Sequence variants of a minibinder against a rhodanese-like domain-containing protein

The target is a rhodanese-like domain-containing protein from Pseudomonadota.

Target sequence: MKRSITPSELAKRLETGGAPLILDVRRTEDAQADPSQVPGAEGRDPTEAEVWAAELPPDREVVIYCKHGRSISNTVLETLQARGVNACFIEGGLTAWNEAADDKPHVEKS

Starting minibinder sequence: SLEQARLKMEWLMNLDKYLNLAEEMLENSDPGDVELRRELREVASFIRGLEQEVMPAKEVSKRDFEFYKALLNKKMKRLIEEFERKYVNQ

This is the structural model for those sequences.
């Protein structure tokens, strides 16, 4: 099981339907500073991951992200995987997602 | 335990906050500002080391967290004030 998904891979998944459950696990302050989200994302407090992970459907694919895809995403992922959740994080976090969005319209604008 | 998971994540969030700030200040400082940039690289390296210790830990000490939080808050406050004086409030 891959631990991470690239922004391009996730964007393709969102276009073809069957979207995963997308969870924004950024610090509150980071989310307030940049209120943008991956389409369809729901916020979750990363300090409460043990609690809300128990509420996730175990057979649903889950994608998480934080600002940069480092210690927060890796630690939340460990919690989800320990409960048998099929999960991964966005490579490079919201930062990489936003950069990929900026690049895509440039090349294939129609 | 639940309390331990929350404490560990709070610690990691505090470390990530300061690592982001240190790297932003490095990116936006004059390459010739040798002393400030050296201090920023040193604190970033220190924070990365703490992340490597905290992430795999089964249990974390609240006393250690509060100690390192206070230490980093003091160091980062000074560096942020110096950076702002040189590059923002000019």
């Amino acid at each position: 099981m891959k631990r991470s998904i690239t922004p391009s891979e996730l964007a393709k998944r969102l276009e073809t339907g069957g979207a995963p459950l997308i969870l924004d696990v950024r610090r509150t302050e980071d989310a307030q500073a940049d209120p943008s989200q991956v389409p369809g994302a729901e916020g979750r407090d990363p300090t409460e991951a043990e609690v809300w992970a128990a509420e996730l459907p175990p057979d649903r694919e889950v994608v998480i992200y934080c600002k940069h895809g480092r210690s927060i995403s890796n630690t939340v992922l460990e919690t989800l995987q320990a409960r048998g959740v099929n999960a991964c994080f966005i490579e490079g976090g919201l930062t990489a997602w936003n950069e990929a969005a900026d690049d895509k319209p440039h090349v294939e604008k129609s | 335990s639940l309390e331990q998971a929350r404490l560990k994540m709070e610690w990691l969030m505090n470390l990530d906050k300061y690592l982001n700030l240190a790297e932003e200040m490095l990116e936006n400082s004059d390459p010739g500002d040798v002393e400030l940039r050296r201090e920023l690289r040193e604190v970033a390296s220190f924070i990365r080391g703490l992340e490597q210790e905290v992430m795999p830990a089964k249990e974390v000490s609240k006393r250690d967290f509060e100690f390192y939080k206070a230490l980093l808050n003091k160091k980062m406050k000074r560096l942020i004030e110096e950076f702002e004086r040189k590059y923002v409030n000019q």

All structures and binding outcomes described here are computed predictions, with no experimental measurements behind them.

The first variant applies p.Met9Tyr/p.Leu19Arg/p.Asn20Tyr/p.Glu23Asp to helix 1 of the starting design, the initial baseline. Binder Met9 packs against target Pro46, Thr47, Ile72 and Thr75, while binder Leu19, Asn20 and Glu23 meet target Arg70 through packing, a hydrogen bond and a salt bridge, respectively. Predicted binding is sharply reduced, and no reliable pose emerges. Tyrosine may crowd the methionine site, or the added arginine may repel target Arg70.

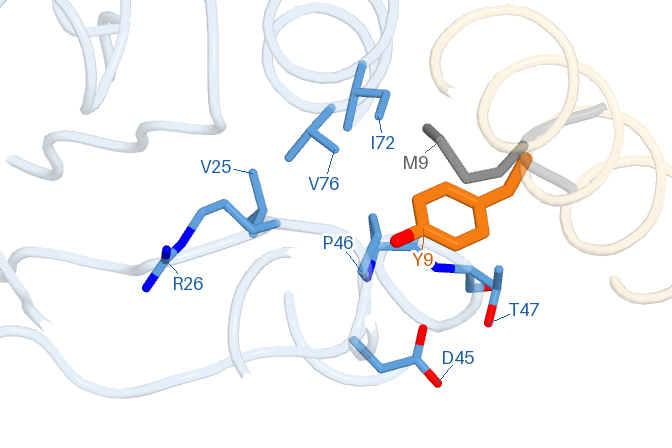
p.Met9Tyr is overlaid on the baseline pose near target Pro46, Thr47 and Ile72, with the old side chain gray, the new one orange and target residues blue. These views use one predicted model apiece and draw its polar contacts as dashes; the discussion ignores those that don't recur across predictions.

In p.Leu2Val/p.Ala5Gln/p.Asn28Lys/p.Leu36Phe, two replacements fall early in helix 1, where Leu2 rests on target Glu50 and Val51, and Ala5 on target Glu50. Binder Asn28 and Leu36 make no stable contact. The predicted effect is strongly negative, leaving the binder's placement uncertain. Valine may not reach as far as leucine, and glutamine may need more room than alanine.

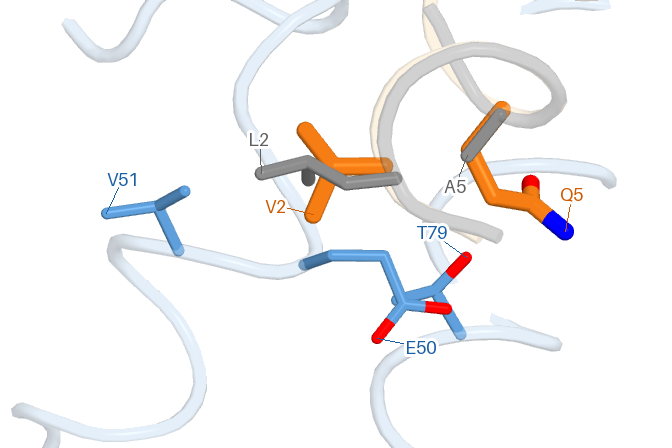
p.Ala5Gln and p.Leu2Val are shown with target Glu50, Val51 and Thr79.

Variant p.Ala5Ser/p.Glu10Leu/p.Leu12Lys/p.Glu24His spans helix 1. The original residues respectively lie against target Glu50, graze target Thr47, pack against target Thr75 and form a salt bridge with target Lys67. The combination is predicted to be highly deleterious, with no well-defined complex. Placing a charged lysine in a nonpolar contact is one plausible cause.

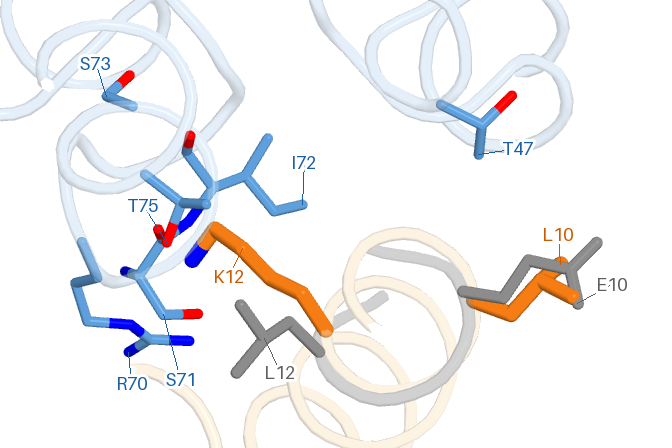
p.Leu12Lys and p.Glu10Leu are overlaid on the baseline pose near target Thr47, Ile72 and Thr75.

The pair p.Glu10Arg/p.Met13Leu also lies in helix 1, where Glu10 brushes target Thr47 and Met13 contacts target Arg27, Thr47 and Ile72. It is predicted to improve binding and becomes the baseline. Binder Arg10 remains peripheral, while Leu13 keeps target Arg27 and Ile72 and exchanges Thr47 for Pro46. The less flexible leucine may fit better, or arginine may complement the acidic residues near target Thr47; their contributions are not separated.

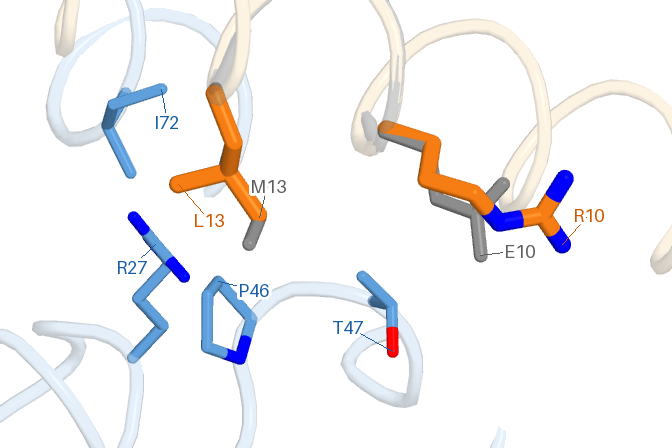
p.Met13Leu and p.Glu10Arg are shown with target Arg27, Pro46, Thr47 and Ile72.

Variant p.Leu13Ala/p.Glu23Asp/p.Ala44Met/p.Arg63Glu shortens both that leucine and the glutamate paired with target Arg70. Binder Ala44 (helix 2) and Arg63 (helix 3) have no persistent contacts. It is expected to reduce affinity greatly. The binder adopts another pose, with Ala13, Asp23 and Met44 disengaged and Glu63 against target Arg27, close to the like-charged target Asp30. The shorter side chains probably give the original pose less support.

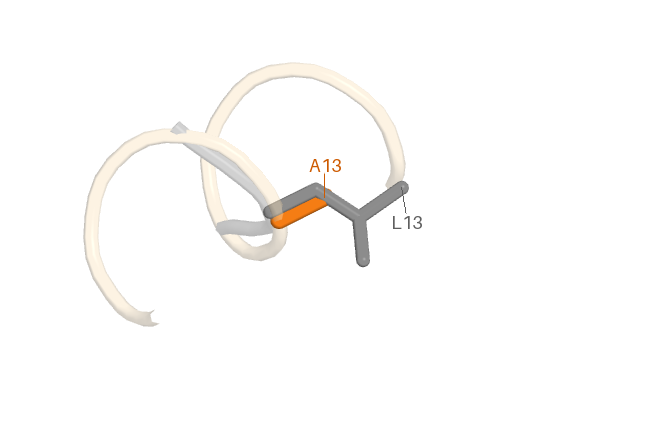
p.Leu13Ala is shown with the baseline binder overlaid on the variant's pose.

In p.Glu3Pro/p.Glu51Thr, the residues replaced are Glu3, outside the interface in helix 1, and Glu51 in helix 2, which hydrogen-bonds to target Ser71. The pair is predicted to impair binding severely, and the binder cannot be placed reliably. Losing the hydrogen bond or altering the helix start may matter in this sequence background, but neither glutamate is shown to be essential.

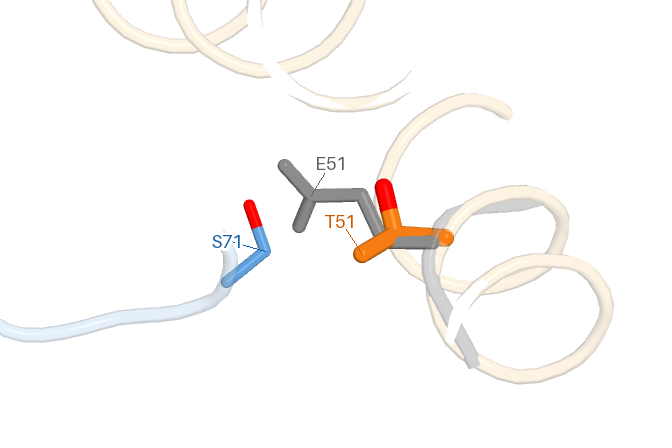
p.Glu51Thr is overlaid on the baseline pose beside target Ser71.

Variant p.Asp16Gln/p.Asn20Leu alters two polar residues of helix 1. Asp16 forms a salt bridge with target Arg70 and touches target Ile72, while Asn20 hydrogen-bonds to target His68 and Arg70. The predicted effect is large and negative, with no dependable pose. Glutamine lacks the charge and leucine's side chain cannot hydrogen-bond, so the pair likely suits this polar target loop poorly.

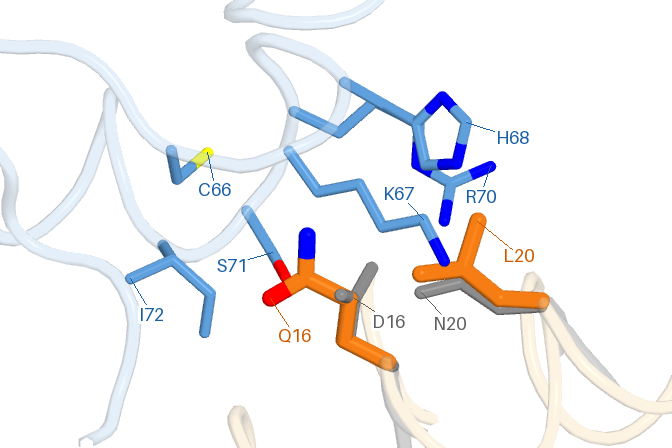
p.Asp16Gln and p.Asn20Leu are overlaid on the baseline pose near target His68, Arg70 and Ile72.

The replacements p.Pro56Ala/p.Asp64Val affect residues in helices 2 and 3 that make no lasting target contact. Predicted binding is essentially unchanged, and the baseline is retained. Neither new side chain engages the target, consistent with the neutral result.

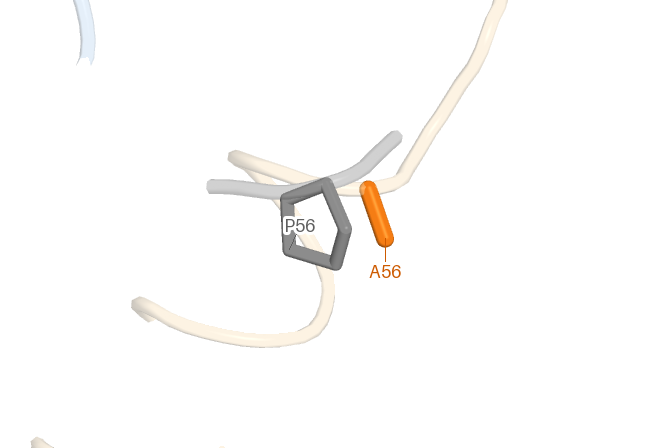
The site of p.Pro56Ala is shown, with no target residue close enough to draw.

Variant p.Arg63Glu/p.Asp64Val changes adjacent helix 3 residues, both off the interface. It is predicted to be beneficial, and both replacements enter the baseline. Neither gains a contact, so contacts do not explain the improvement. The preceding variant, which shares Val64, hints at a role for the charge reversal at position 63 but does not isolate it.

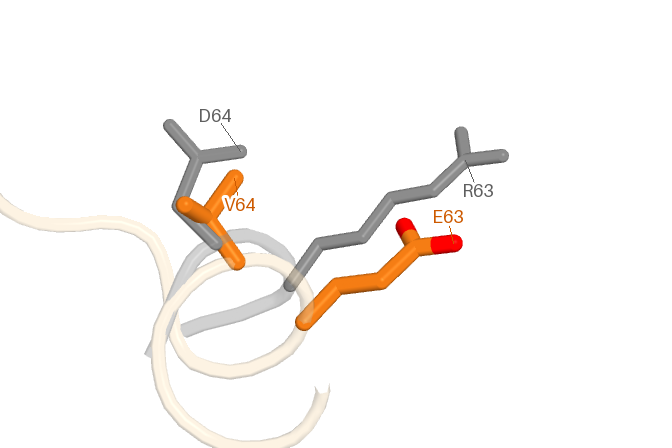
p.Arg63Glu and p.Asp64Val are shown, with no target residue within drawing range.

In p.Arg10His/p.Asp16Tyr/p.Lys17Gln/p.Met55Glu, the outgoing Arg10 grazes target Thr47, Asp16 engages target Arg70 and Ile72, and Lys17 lies against target Arg27. Met55, in helix 2, contacts target Ser71 and Asn74. Predicted binding is greatly reduced. The pose changes, and none of the new residues holds a stable contact. Bulk at position 16 or charge at position 55 could disfavor the earlier arrangement.

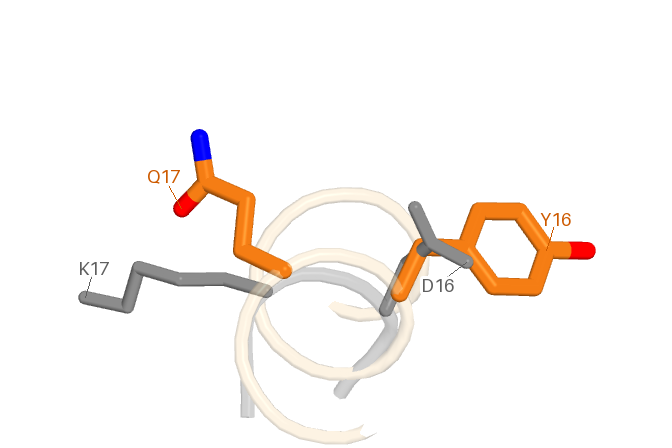
p.Asp16Tyr and p.Lys17Gln are shown with the baseline binder overlaid on the variant's pose.

Variant p.Leu2Met/p.Leu12Lys replaces two helix 1 leucines, the first touching target Glu50 and Val51 and the second target Thr75. It is predicted to be strongly deleterious and yields no credible complex. Both variants containing Lys12 fare alike, suggesting that charge is unwelcome there, although neither tests it alone.

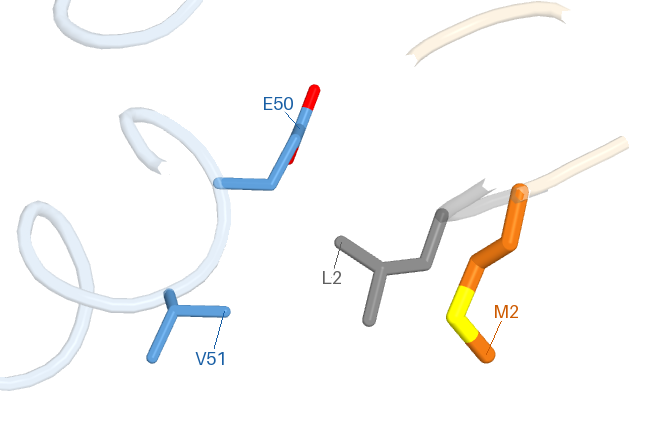
p.Leu2Met is overlaid on the baseline pose beside target Glu50 and Val51.

With p.Leu13His/p.Asn20Thr, the binder exchanges the leucine lying against target Arg27, Pro46 and Ile72 and the asparagine hydrogen-bonded to target His68 and Arg70. The pair is expected to reduce affinity markedly, and the pose is unresolved. Histidine may be too polar for its site, and threonine too short to reach the loop.

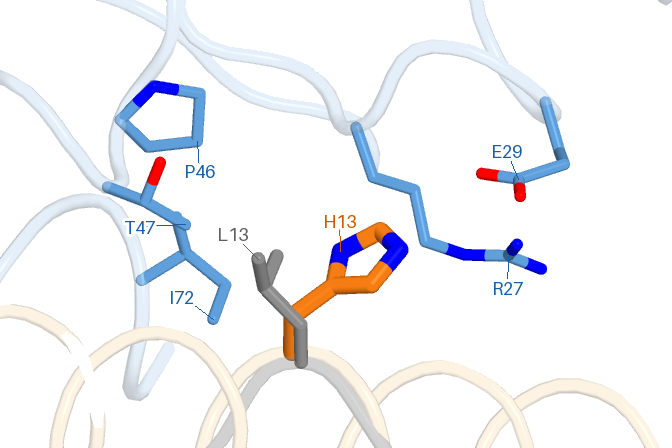
p.Leu13His is overlaid on the baseline pose near target Arg27, Pro46 and Ile72.

Variant p.Leu13Tyr/p.Leu19Phe puts aromatic rings at the same Leu13 site and at binder Leu19, which rests against target Arg70. The predicted effect is strongly negative. No trustworthy pose results, possibly because the rings do not fit where the leucines do.

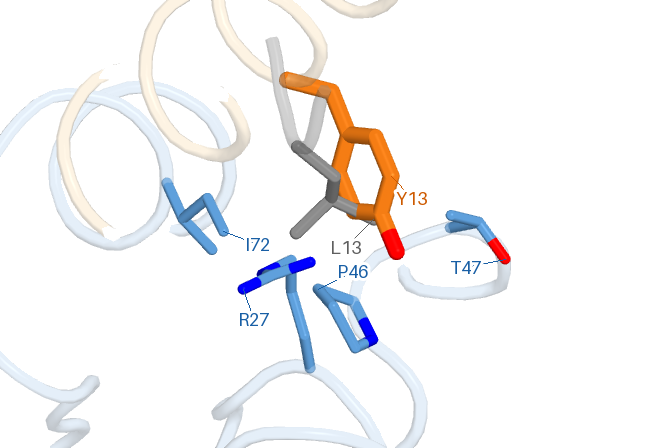
p.Leu13Tyr is shown with target Arg27, Pro46, Thr47 and Ile72.

The set p.Glu3Pro/p.Trp11Phe/p.Glu51Thr/p.Pro56Ala covers helices 1 and 2. Of the original residues, only Glu51 has a steady contact, its hydrogen bond to target Ser71. The variant is expected to enhance affinity, and all four replacements join the baseline. Thr51 only skims target Ser71, the other three stay off the interface, and binder Asp16 loses its salt bridge to target Arg70, so contacts do not account for the gain. Because p.Glu3Pro/p.Glu51Thr is highly deleterious in an earlier background, its effect appears to depend on context, perhaps through the binder's internal packing or a more regular helix 2 without Pro56.

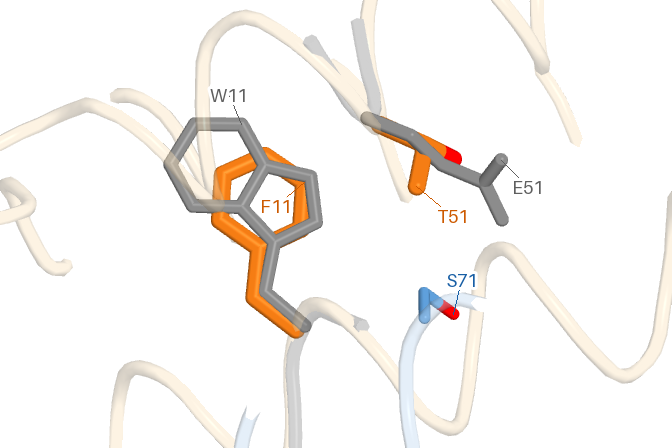
p.Glu51Thr and p.Trp11Phe are shown with target Ser71.

Variant p.Leu2Tyr/p.Leu13Met/p.Lys17Gln/p.Leu19Ala returns to helix 1. In this baseline, Leu2 contacts target Val51, Leu13 contacts target Arg27, Pro46 and Ile72, Lys17 meets target Arg27, and Leu19 grazes target Arg70. Predicted binding is reduced. Tyr2 adds packing against target Glu50 and a hydrogen bond to target Arg83, Met13 adds target Thr47, and Gln17 retains target Arg27. However, binder Ala19 is disengaged and Ala5 loses target Glu50. The tyrosine may displace the helix end, and added contacts need not mean a better fit.

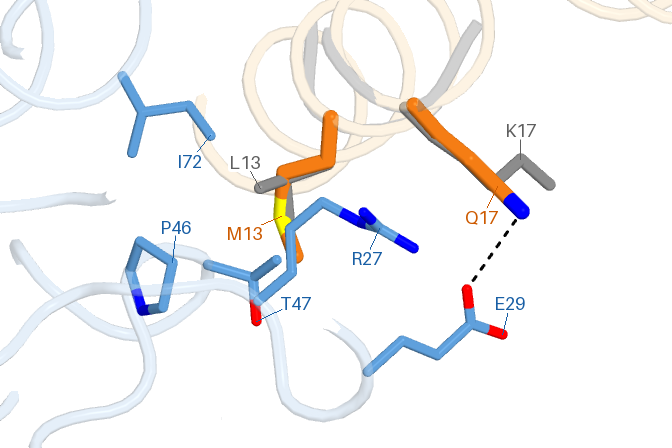
p.Leu13Met and p.Lys17Gln are shown with target Arg27, Pro46, Thr47 and Ile72.

The pair p.Ala5Val/p.Leu12Tyr enlarges the helix 1 residues facing target Glu50 and Thr75, respectively. It is predicted to impair binding substantially, leaving no clear docking arrangement. Either larger side chain could hold the helix away from the target surface.

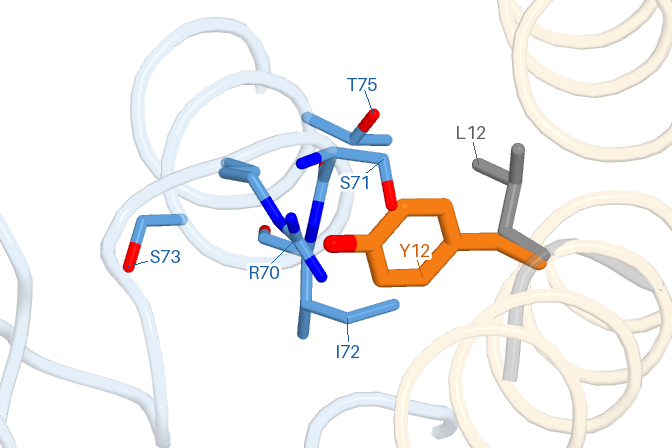
p.Leu12Tyr is overlaid on the baseline pose near target Ser71, Ile72 and Thr75.

In p.Met9Ile/p.Glu24Arg, the outgoing Met9 touches target Pro46, Thr47, Ile72 and Thr75, whereas binder Glu24 no longer has a stable partner. Predicted binding is sharply reduced. Ile9 keeps the other contacts but misses target Ile72, as binder Asp16 now does, and Arg24 stays unengaged. The shorter, beta-branched isoleucine probably cannot span the site, though the charge reversal may also contribute.

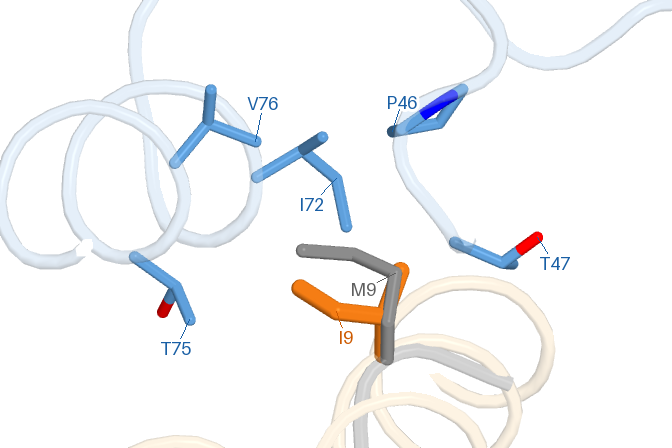
p.Met9Ile is shown with target Pro46, Thr47, Ile72 and Thr75.

Variant p.Met9Glu/p.Leu12Val/p.Glu24Gln/p.Met55Tyr changes those two binder positions along with Leu12 and Met55, which lie against target Thr75 and Ser71, respectively. It is predicted to be highly deleterious, and the complex is poorly defined. Burying a carboxylate in the largely nonpolar Met9 site is one likely cost.

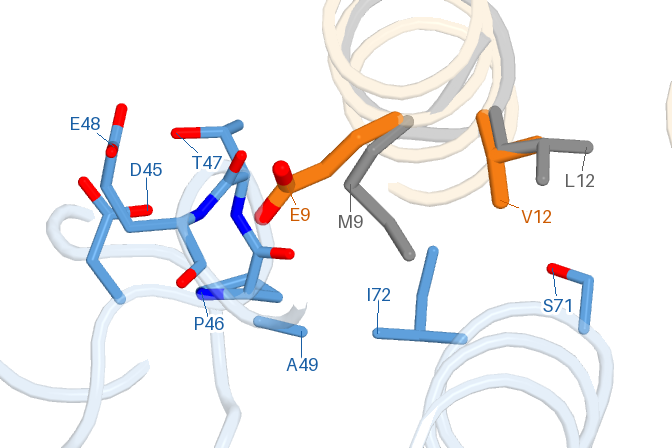
p.Met9Glu and p.Leu12Val are overlaid on the baseline pose near target Pro46, Thr47 and Ile72.

The set p.Leu2Ile/p.Met9Asn/p.Leu13Phe/p.Met55Asp replaces four hydrophobic binder residues. Leu2 touches target Val51, Met9 and Leu13 share target Pro46 and Ile72, and Met55 meets target Ser71. The predicted effect is strongly negative, with no reliable placement. The short, polar asparagine and aspartate probably give up packing, while phenylalanine may crowd its site.

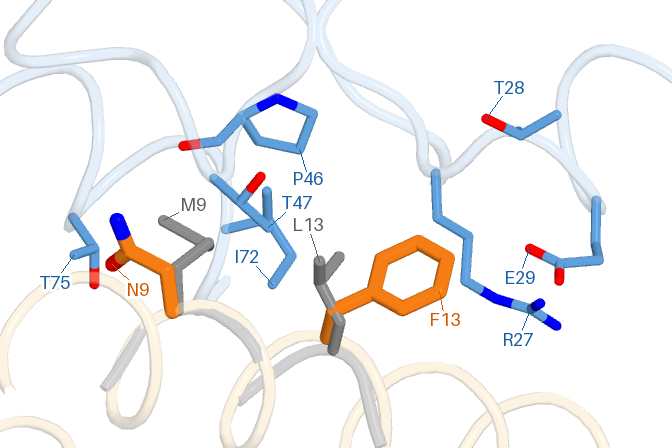
p.Met9Asn and p.Leu13Phe are overlaid on the baseline pose near target Arg27, Pro46, Ile72 and Thr75.

The best design overall carries p.Glu3Pro/p.Glu10Arg/p.Trp11Phe/p.Met13Leu/p.Glu51Thr/p.Pro56Ala/p.Arg63Glu/p.Asp64Val. Its predicted binding is greatly improved over the start, and its interface is modelled with confidence.

Final sequence: SLPQARLKMRFLLNLDKYLNLAEEMLENSDPGDVELRRELREVASFIRGLTQEVMAAKEVSKEVFEFYKALLNKKMKRLIEEFERKYVNQ

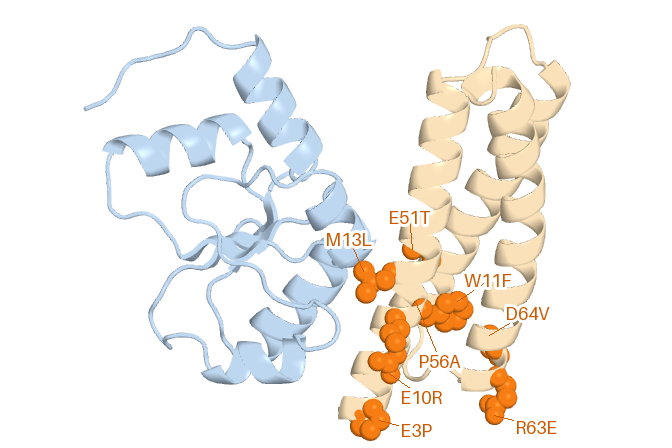
The final complex shows the target in pale blue, the binder in pale orange and the side chains that differ from the start as orange spheres.

Against this target, the predictions favor a helix with a closely fitted, nonaromatic hydrophobic face. Binder Met9 and Leu13 cover target Pro46 and Ile72, and binder Leu12 covers target Thr75. Position 9 appears to need a long, flexible side chain, while leucine suits positions 12 and 13. At the helix start, Leu2 and the small Ala5 meet target Val51 and Glu50, and binder Arg6, which is never varied, forms a salt bridge with target Glu48.

Farther along, the favored side chains are polar. Binder Asn20 supplies a hydrogen bond and Glu23 a negative charge for target Arg70, while binder Asp16 and Lys17 rest against target Ile72 and Arg27. From helix 2, Met55 adds packing against target Ser71.

The predictions disfavor charged, polar, aromatic or shortened side chains at binder positions 9, 12 and 13, added bulk at position 5, and removal of the polar partners of target Arg70. Positions outside the interface are worth varying, although their effects appear to depend on the surrounding sequence. Because every variant combines replacements, each single-position preference remains an inference.